Binder substitutions against a CipC-like antibiotic response protein

The binder covered a mostly helical surface of a eukaryotic CipC-like antibiotic response protein, where a hydrophobic patch lay between polar and charged side chains. All structures and binding effects described here were computed, and none was measured.

Target sequence: MFGFHEDAHAQVYGGKTHHSSWSHELIAGAAAFEAMKSYERQSGGNHQLSKEIFAGLAATEADKLFETHGLDGLDRERAKHEAQKQAEALYDQKYS

Starting minibinder, 82 residues: SKKARILEIAEEAGERFSKLTSEKHKQAVFILAMFEVAEVLGINKFDEEEQSLIEENMKKVKAEDFPSTVLKVIEKIVKRRQ

This is the structural model for those sequences.
């Protein structure tokens, strides 16, 4: 697993940083990793989601971060798009 | 309460669902809602039968019945596990 994604996840979901310091890339990496963890926790590897659905999980996680935190000044759609791209990369590494 | 939290999850996810046009993204919203509801109930892993039930409902859920579908599916899983 790439260290960036684990570090981003710890910063965002692990409470290591305040949301005023978050960038689009940090949010995207954290959201993509959270989607991967949620999928693996629940699936046990029995039913694999398509890459496109997995990207949607990451976009949804990013969207939820914007709903729960004051992320003024950040581009919500850019963060969601970047989360999709990072999730697709993780999917290819993990499940290809 | 757990029931109130589950209803919140289902309603918030239903709102996201209703704003989307991509079917794959809509399906992802349903799946994530089921994962979140499972976490509230301490369900760490769905078995094969439960995953199939979730997938079946993921493919047919509509915006108008999204929260009730989430509730119906999780209630069925809980009853099955009793």
């Amino acid at each position: 697993m790439f260290g960036f994604h684990e570090d981003a996840h710890a910063q965002v979901y692990g409470g290591k940083t305040h949301h005023s310091s978050w960038s689009h890339e940090l949010i995207a990496g954290a959201a993509a990793f959270e989607a991967m963890k949620s999928y693996e926790r629940q699936s046990g590897g029995n039913h694999q989601l398509s890459k496109e659905i997995f990207a949607g999980l990451a976009a949804t996680e990013a969207d939820k971060l914007f709903e729960t935190h004051g992320l003024d000044g950040l581009d919500r759609e850019r963060a969601k798009h970047e989360a999709q791209k990072q999730a697709e990369a993780l999917y290819d590494q993990k499940y290809s | 309460s757990k029931k109130a939290r589950i209803l919140e999850i289902a309603e918030e996810a239903g709102e996201r669902f209703s704003k989307l046009t991509s079917e794959k993204h809509k399906q992802a919203v349903f799946i994530l809602a089921m994962f979140e509801v499972a976490e509230v109930l301490g369900i760490n892993k769905f078995d094969e039968e439960e995953q199939s039930l979730i997938e079946e409902n993921m493919k047919k859920v509509k915006a108008e019945d999204f929260p009730s579908t989430v509730l119906k599916v999780i209630e069925k899983i809980v009853k099955r596990r009793q």

The binder's second helix lay across target Leu49, Ile53, Gly56 and Leu57. On one side, binder Arg16 and Glu36 formed salt bridges with target Glu67 and Lys64, respectively. On the other, binder Phe35 and the following loop met target Gln42. Each candidate was compared with the best design so far, called the reference.

1. The model estimated that p.Lys24Ala with p.Phe35Tyr greatly boosted binding, and the pair became the reference. Both sat in the second helix, where Ala24 still touched target Glu52 and Ile53, and Tyr35 still rested against target Ser38, Tyr39 and Gln42. The backbone of binder Phe46 gained a hydrogen bond to Gln42. A hydroxyl may have suited that polar neighborhood, but this candidate could not separate the two substitutions.

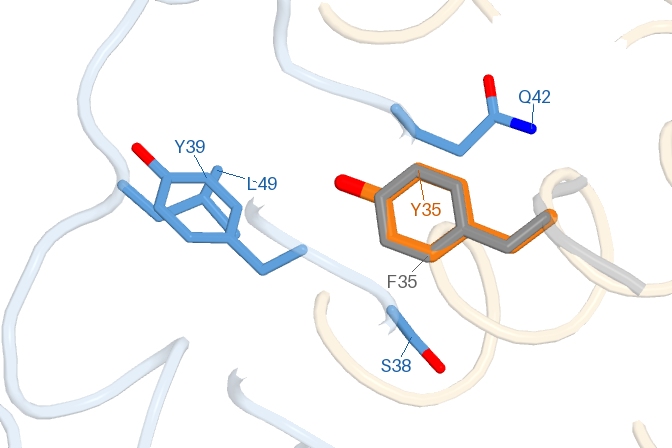
The p.Phe35Tyr site, with the old side chain gray, the new one orange, and target Ser38, Tyr39, Gln42 and Leu49 blue. Only one of the repeated predictions is pictured each time, with dashes for its possible hydrogen bonds; the text follows the consensus of the predictions, so the two can differ.

2. The variant with p.Tyr35Leu and p.Glu36Trp was dropped, as it was predicted to bind far worse. It removed both the ring beside target Tyr39 and the charge paired with target Lys64. No reliable binding arrangement emerged, leaving the new contacts and each substitution's share of the loss unknown.

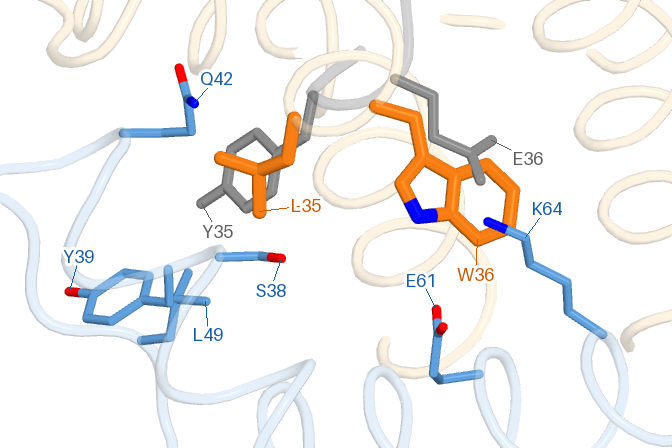
The p.Tyr35Leu and p.Glu36Trp sites with target Tyr39, Gln42, Glu61 and Lys64.

3. In the model, p.Ile31Leu seemed inconsequential for binding and was not kept. Either side chain reached from the second helix to target Leu49 and Leu57, suggesting that this hydrophobic patch accepted both shapes.

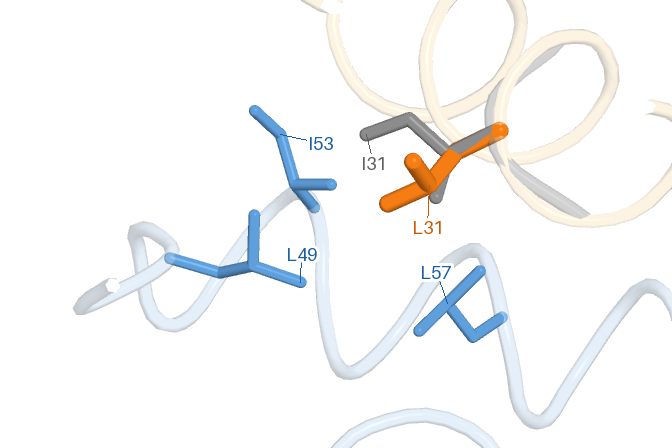
The p.Ile31Leu site with target Leu49, Ile53 and Leu57.

4. For p.Leu32Thr, the model expected binding to rise, and the substitution was carried forward. Leucine in the second helix had touched target Thr60 and Glu61, whereas threonine touched only Thr60. Binder Arg16 and Glu36 now packed against their salt-bridge partners, although Ala28 lost contact with target Ile53. A smaller, polar residue may have fitted better beside these charged groups.

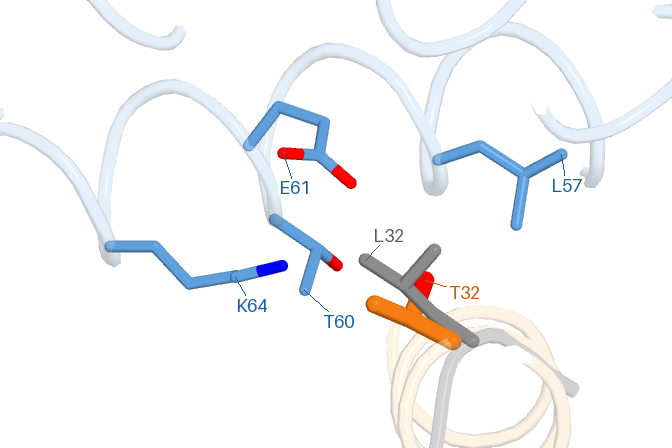
The p.Leu32Thr site with target Leu57, Thr60, Glu61 and Lys64.

5. The binder carrying p.Glu55Leu was predicted to underperform the reference and was set aside. Glutamate in the third helix had rested against target His47 and hydrogen-bonded to it. Leucine instead met target Ile53 and Gly56, with the binder docked differently. Losing the polar link may have favored this move toward hydrophobic surface.

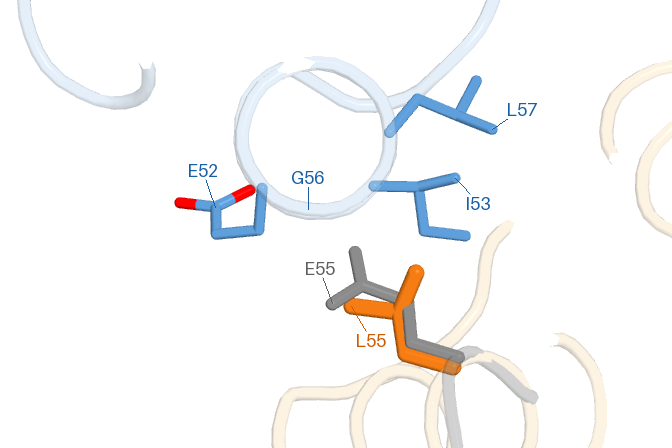
The p.Glu55Leu site, with the old binder overlaid on the new pose, beside target Glu52, Ile53, Gly56 and Leu57.

6. For p.Glu36Met, predicted binding was lower, so glutamate stayed. Methionine still reached from the second helix to target Lys64 but could not form the salt bridge. Contact alone apparently did not replace charge pairing.

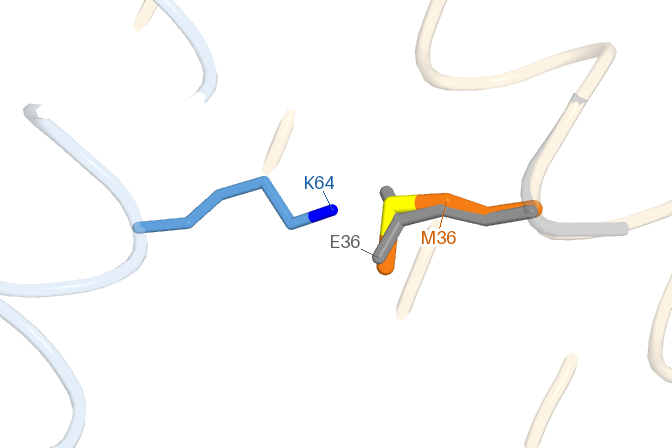
The p.Glu36Met site with target Lys64.

7. The model estimated that p.Asn44Glu left binding about the same, and the reference stood. This loop position hydrogen-bonded to target Gln42 through its backbone in both versions, which probably explained the tolerance. New contact between binder Lys45 and Gln42 brought no clear benefit.

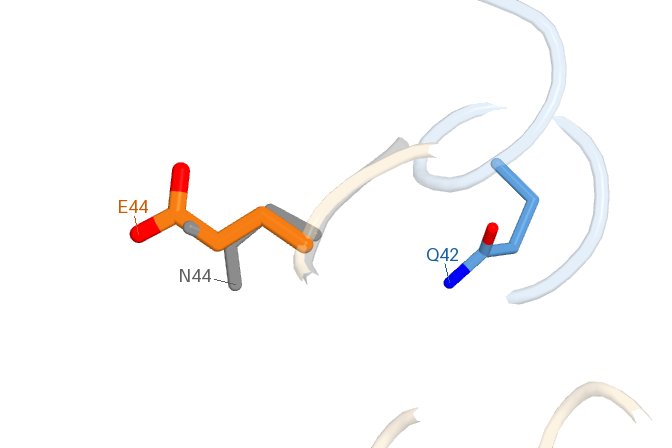
The p.Asn44Glu site with target Gln42.

8. The p.Val29Ile variant was rejected, with far weaker binding predicted. Both residues only grazed target Thr60 from the second helix, so the contacts did not explain the large loss.

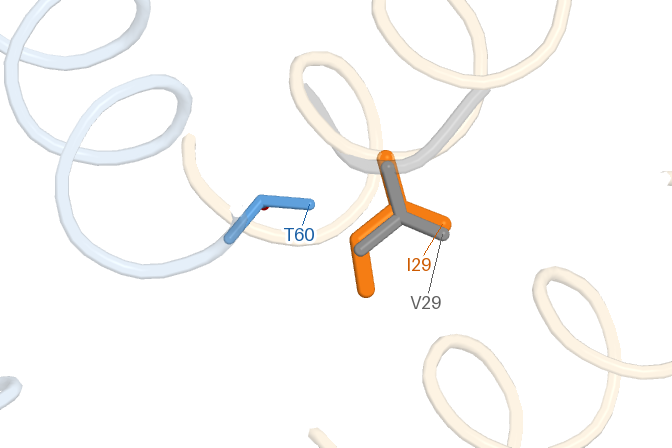
The p.Val29Ile site with target Thr60.

9. Placed in the reference, p.Glu36Val seemed highly unfavorable to modelled binding and was discarded. Valine lost the salt bridge to target Lys64 and hardly reached that residue. A new bridge from binder Glu39 to target Arg41 did not compensate, nor did separating the like charges of binder Glu12 and target Glu67. Losing both charge and reach, along with valine's poor fit in helices, may explain why it fared worse than methionine.

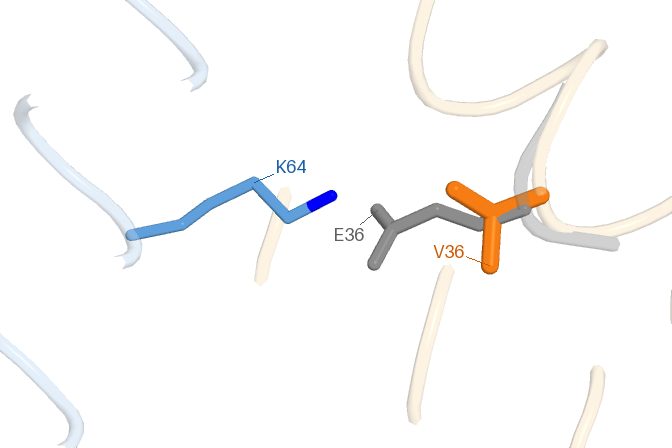
The p.Glu36Val site with target Lys64.

10. With p.Glu55Asp, binding was expected to rise, and this candidate became the reference. Aspartate kept the hydrogen bond and packing with target His47, which binder Gln51 now also touched. Binder Glu12 no longer sat near target Glu67, while Phe46 lost a backbone hydrogen bond to target Gln42. The shorter acid may have seated the third helix better while preserving the polar link that leucine had lacked.

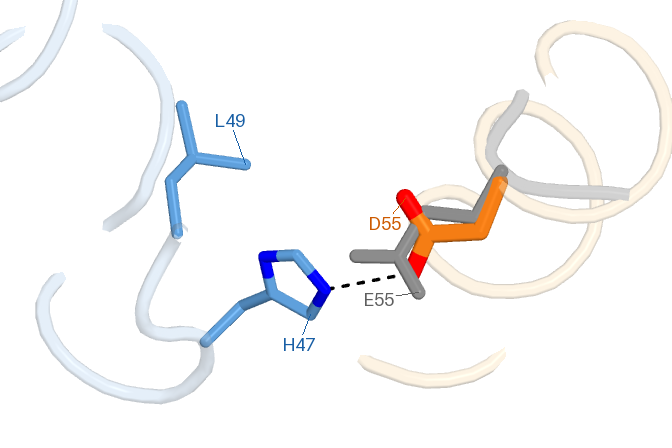
The p.Glu55Asp site with target His47 and Leu49.

11. The binder carrying p.Tyr35Phe fell far short of the reference in predicted binding, so tyrosine was retained. Phenylalanine touched the same target residues, Ser38, Tyr39 and Gln42. Elsewhere, binder Lys45 lost contact with target Gly44, binder Glu12 again approached target Glu67, and binder Arg16 met target Asp63. This reversal isolated the hydroxyl as important, although no hydrogen bond from it to the target was identified.

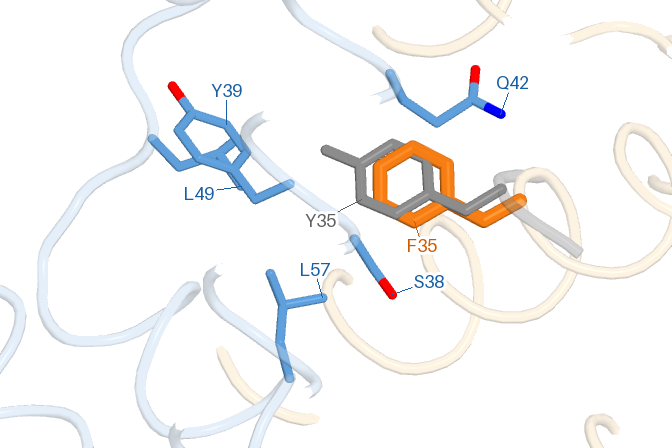
The p.Tyr35Phe site with target Ser38, Tyr39 and Gln42.

12. For p.Asn44Gly, computed binding was steady, and asparagine stayed. Asparagine had brushed target Arg41 and Gln42, while glycine brushed only Gln42. Binder Ile43 lost its backbone hydrogen bond to Gln42 as Lys45 gained contact there. The side chain at this loop position again appeared to matter little.

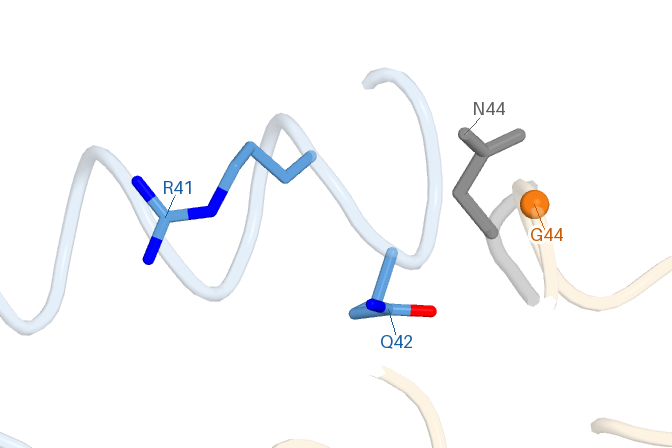
The p.Asn44Gly site with target Arg41 and Gln42.

13. The model estimated that p.Val29Ile with p.Glu39Gln diminished binding, and neither was kept. In the second helix, position 29 still scarcely met target Thr60, while Gln39 gave up the salt bridge and most contact with target Arg41. Binder Asn44 and Phe46 gained backbone hydrogen bonds to target Gln42. Because p.Val29Ile alone had caused a large predicted loss in an earlier reference, this decline could not be assigned to the broken bridge.

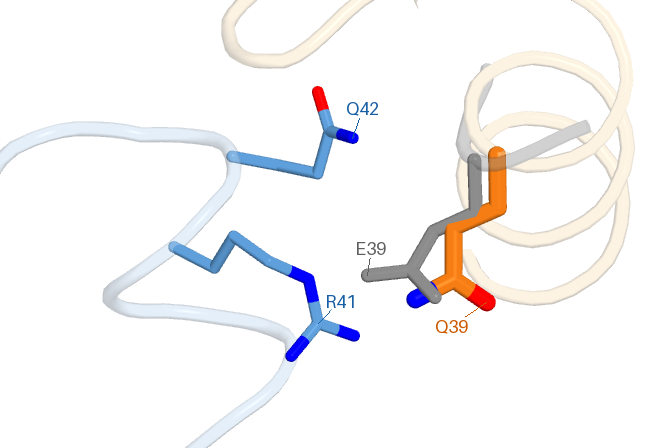
The p.Glu39Gln site with target Arg41 and Gln42.

14. The p.Glu48Tyr variant brought no predicted gain or loss and was not adopted. Neither side chain made lasting contact with the target from the third helix, so the added ring apparently found no partner.

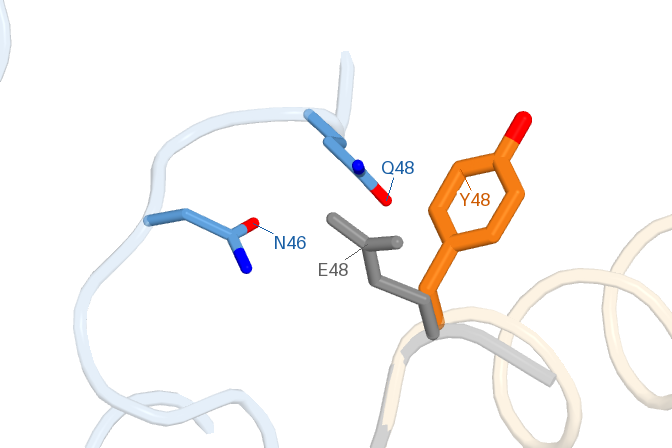
The p.Glu48Tyr site with target Asn46 and Gln48.

15. The substitution p.Asp47Asn seemed inconsequential for modelled binding, and the reference was unchanged. This binder loop position had no consistent target contact in either form, which probably made its charge dispensable.

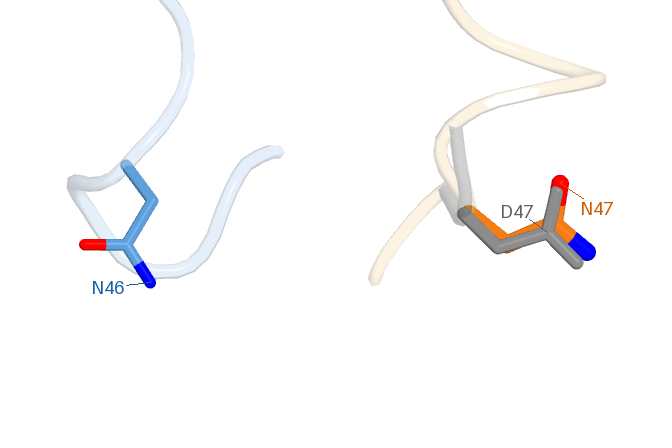
The p.Asp47Asn site with target Asn46.

16. For p.Tyr35Met, the model expected binding to fall, and the candidate was dropped. Methionine retained contact with target Tyr39 and Gln42 but not Ser38. Binder Asp55 also stopped packing against target His47, and binder Glu12 came near the like-charged target Glu67. A flexible, nonpolar chain seemed an incomplete replacement for the hydroxyl-bearing ring, though the contacts did not explain why it cost less than phenylalanine.

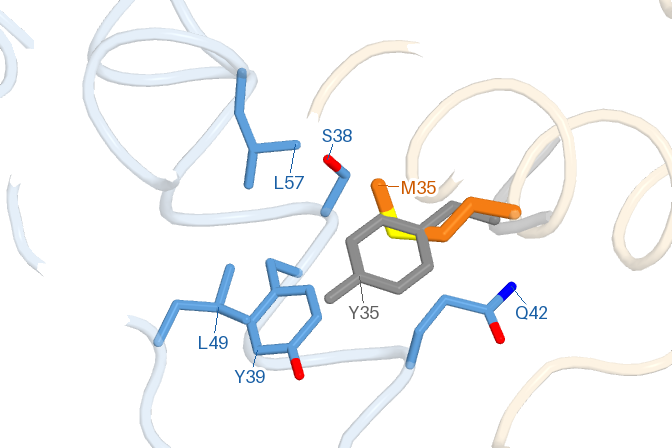
The p.Tyr35Met site with target Ser38, Tyr39 and Gln42.

17. The binder carrying p.Gln51Leu roughly matched the reference in predicted binding and was not carried forward. Leucine in the third helix kept glutamine's contact with target His47 and added target Ser43. Binder Arg16 gained contact with target Asp63, while binder Lys45 lost target Gly44, so the changes may have offset one another.

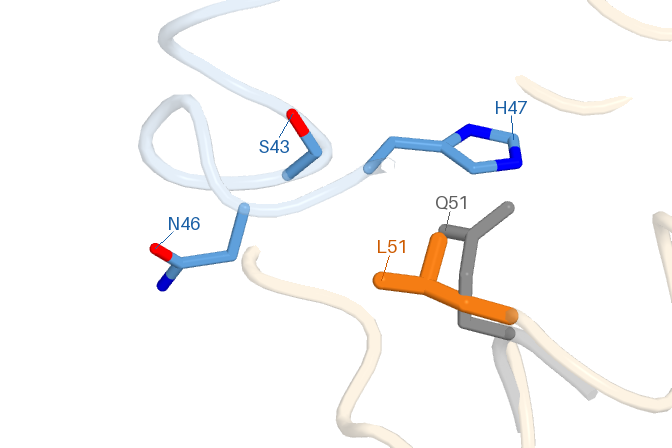
The p.Gln51Leu site with target Ser43, Asn46 and His47.

The best design was candidate 10, which carried p.Lys24Ala, p.Leu32Thr, p.Phe35Tyr and p.Glu55Asp. It was predicted to bind far better than the starting design, and its interface was modelled with confidence.

Final sequence: SKKARILEIAEEAGERFSKLTSEAHKQAVFITAMYEVAEVLGINKFDEEEQSLIDENMKKVKAEDFPSTVLKVIEKIVKRRQ

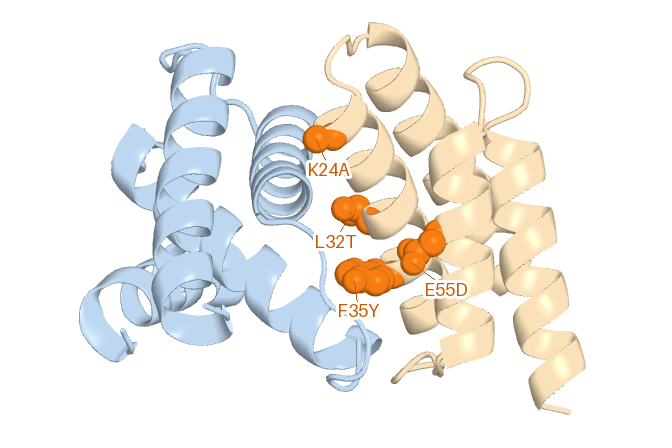
The final complex, with the target pale blue, the binder pale orange and side chains that differ from the start as orange spheres.

Overall, the predictions favored tyrosine at binder position 35 against target Ser38, Tyr39 and Gln42, and glutamate at 36 opposite target Lys64. They also preferred a small, polar threonine at 32 beside target Thr60 and a short acid at 55 beside target His47. Binder Ala24, Ala28 and Ile31 covered the hydrophobic patch, with leucine equally acceptable at 31. Binder Arg16 and Glu39 supplied further salt bridges, though neither they nor Ala24 were tested alone. The binder loop held target Gln42 largely through its backbone, and positions 44, 47, 48 and 51 tolerated the substitutions tried. The predictions disfavored replacing Tyr35, even with phenylalanine, putting hydrophobic residues in place of the acids at 36 and 55, and enlarging Val29 to isoleucine.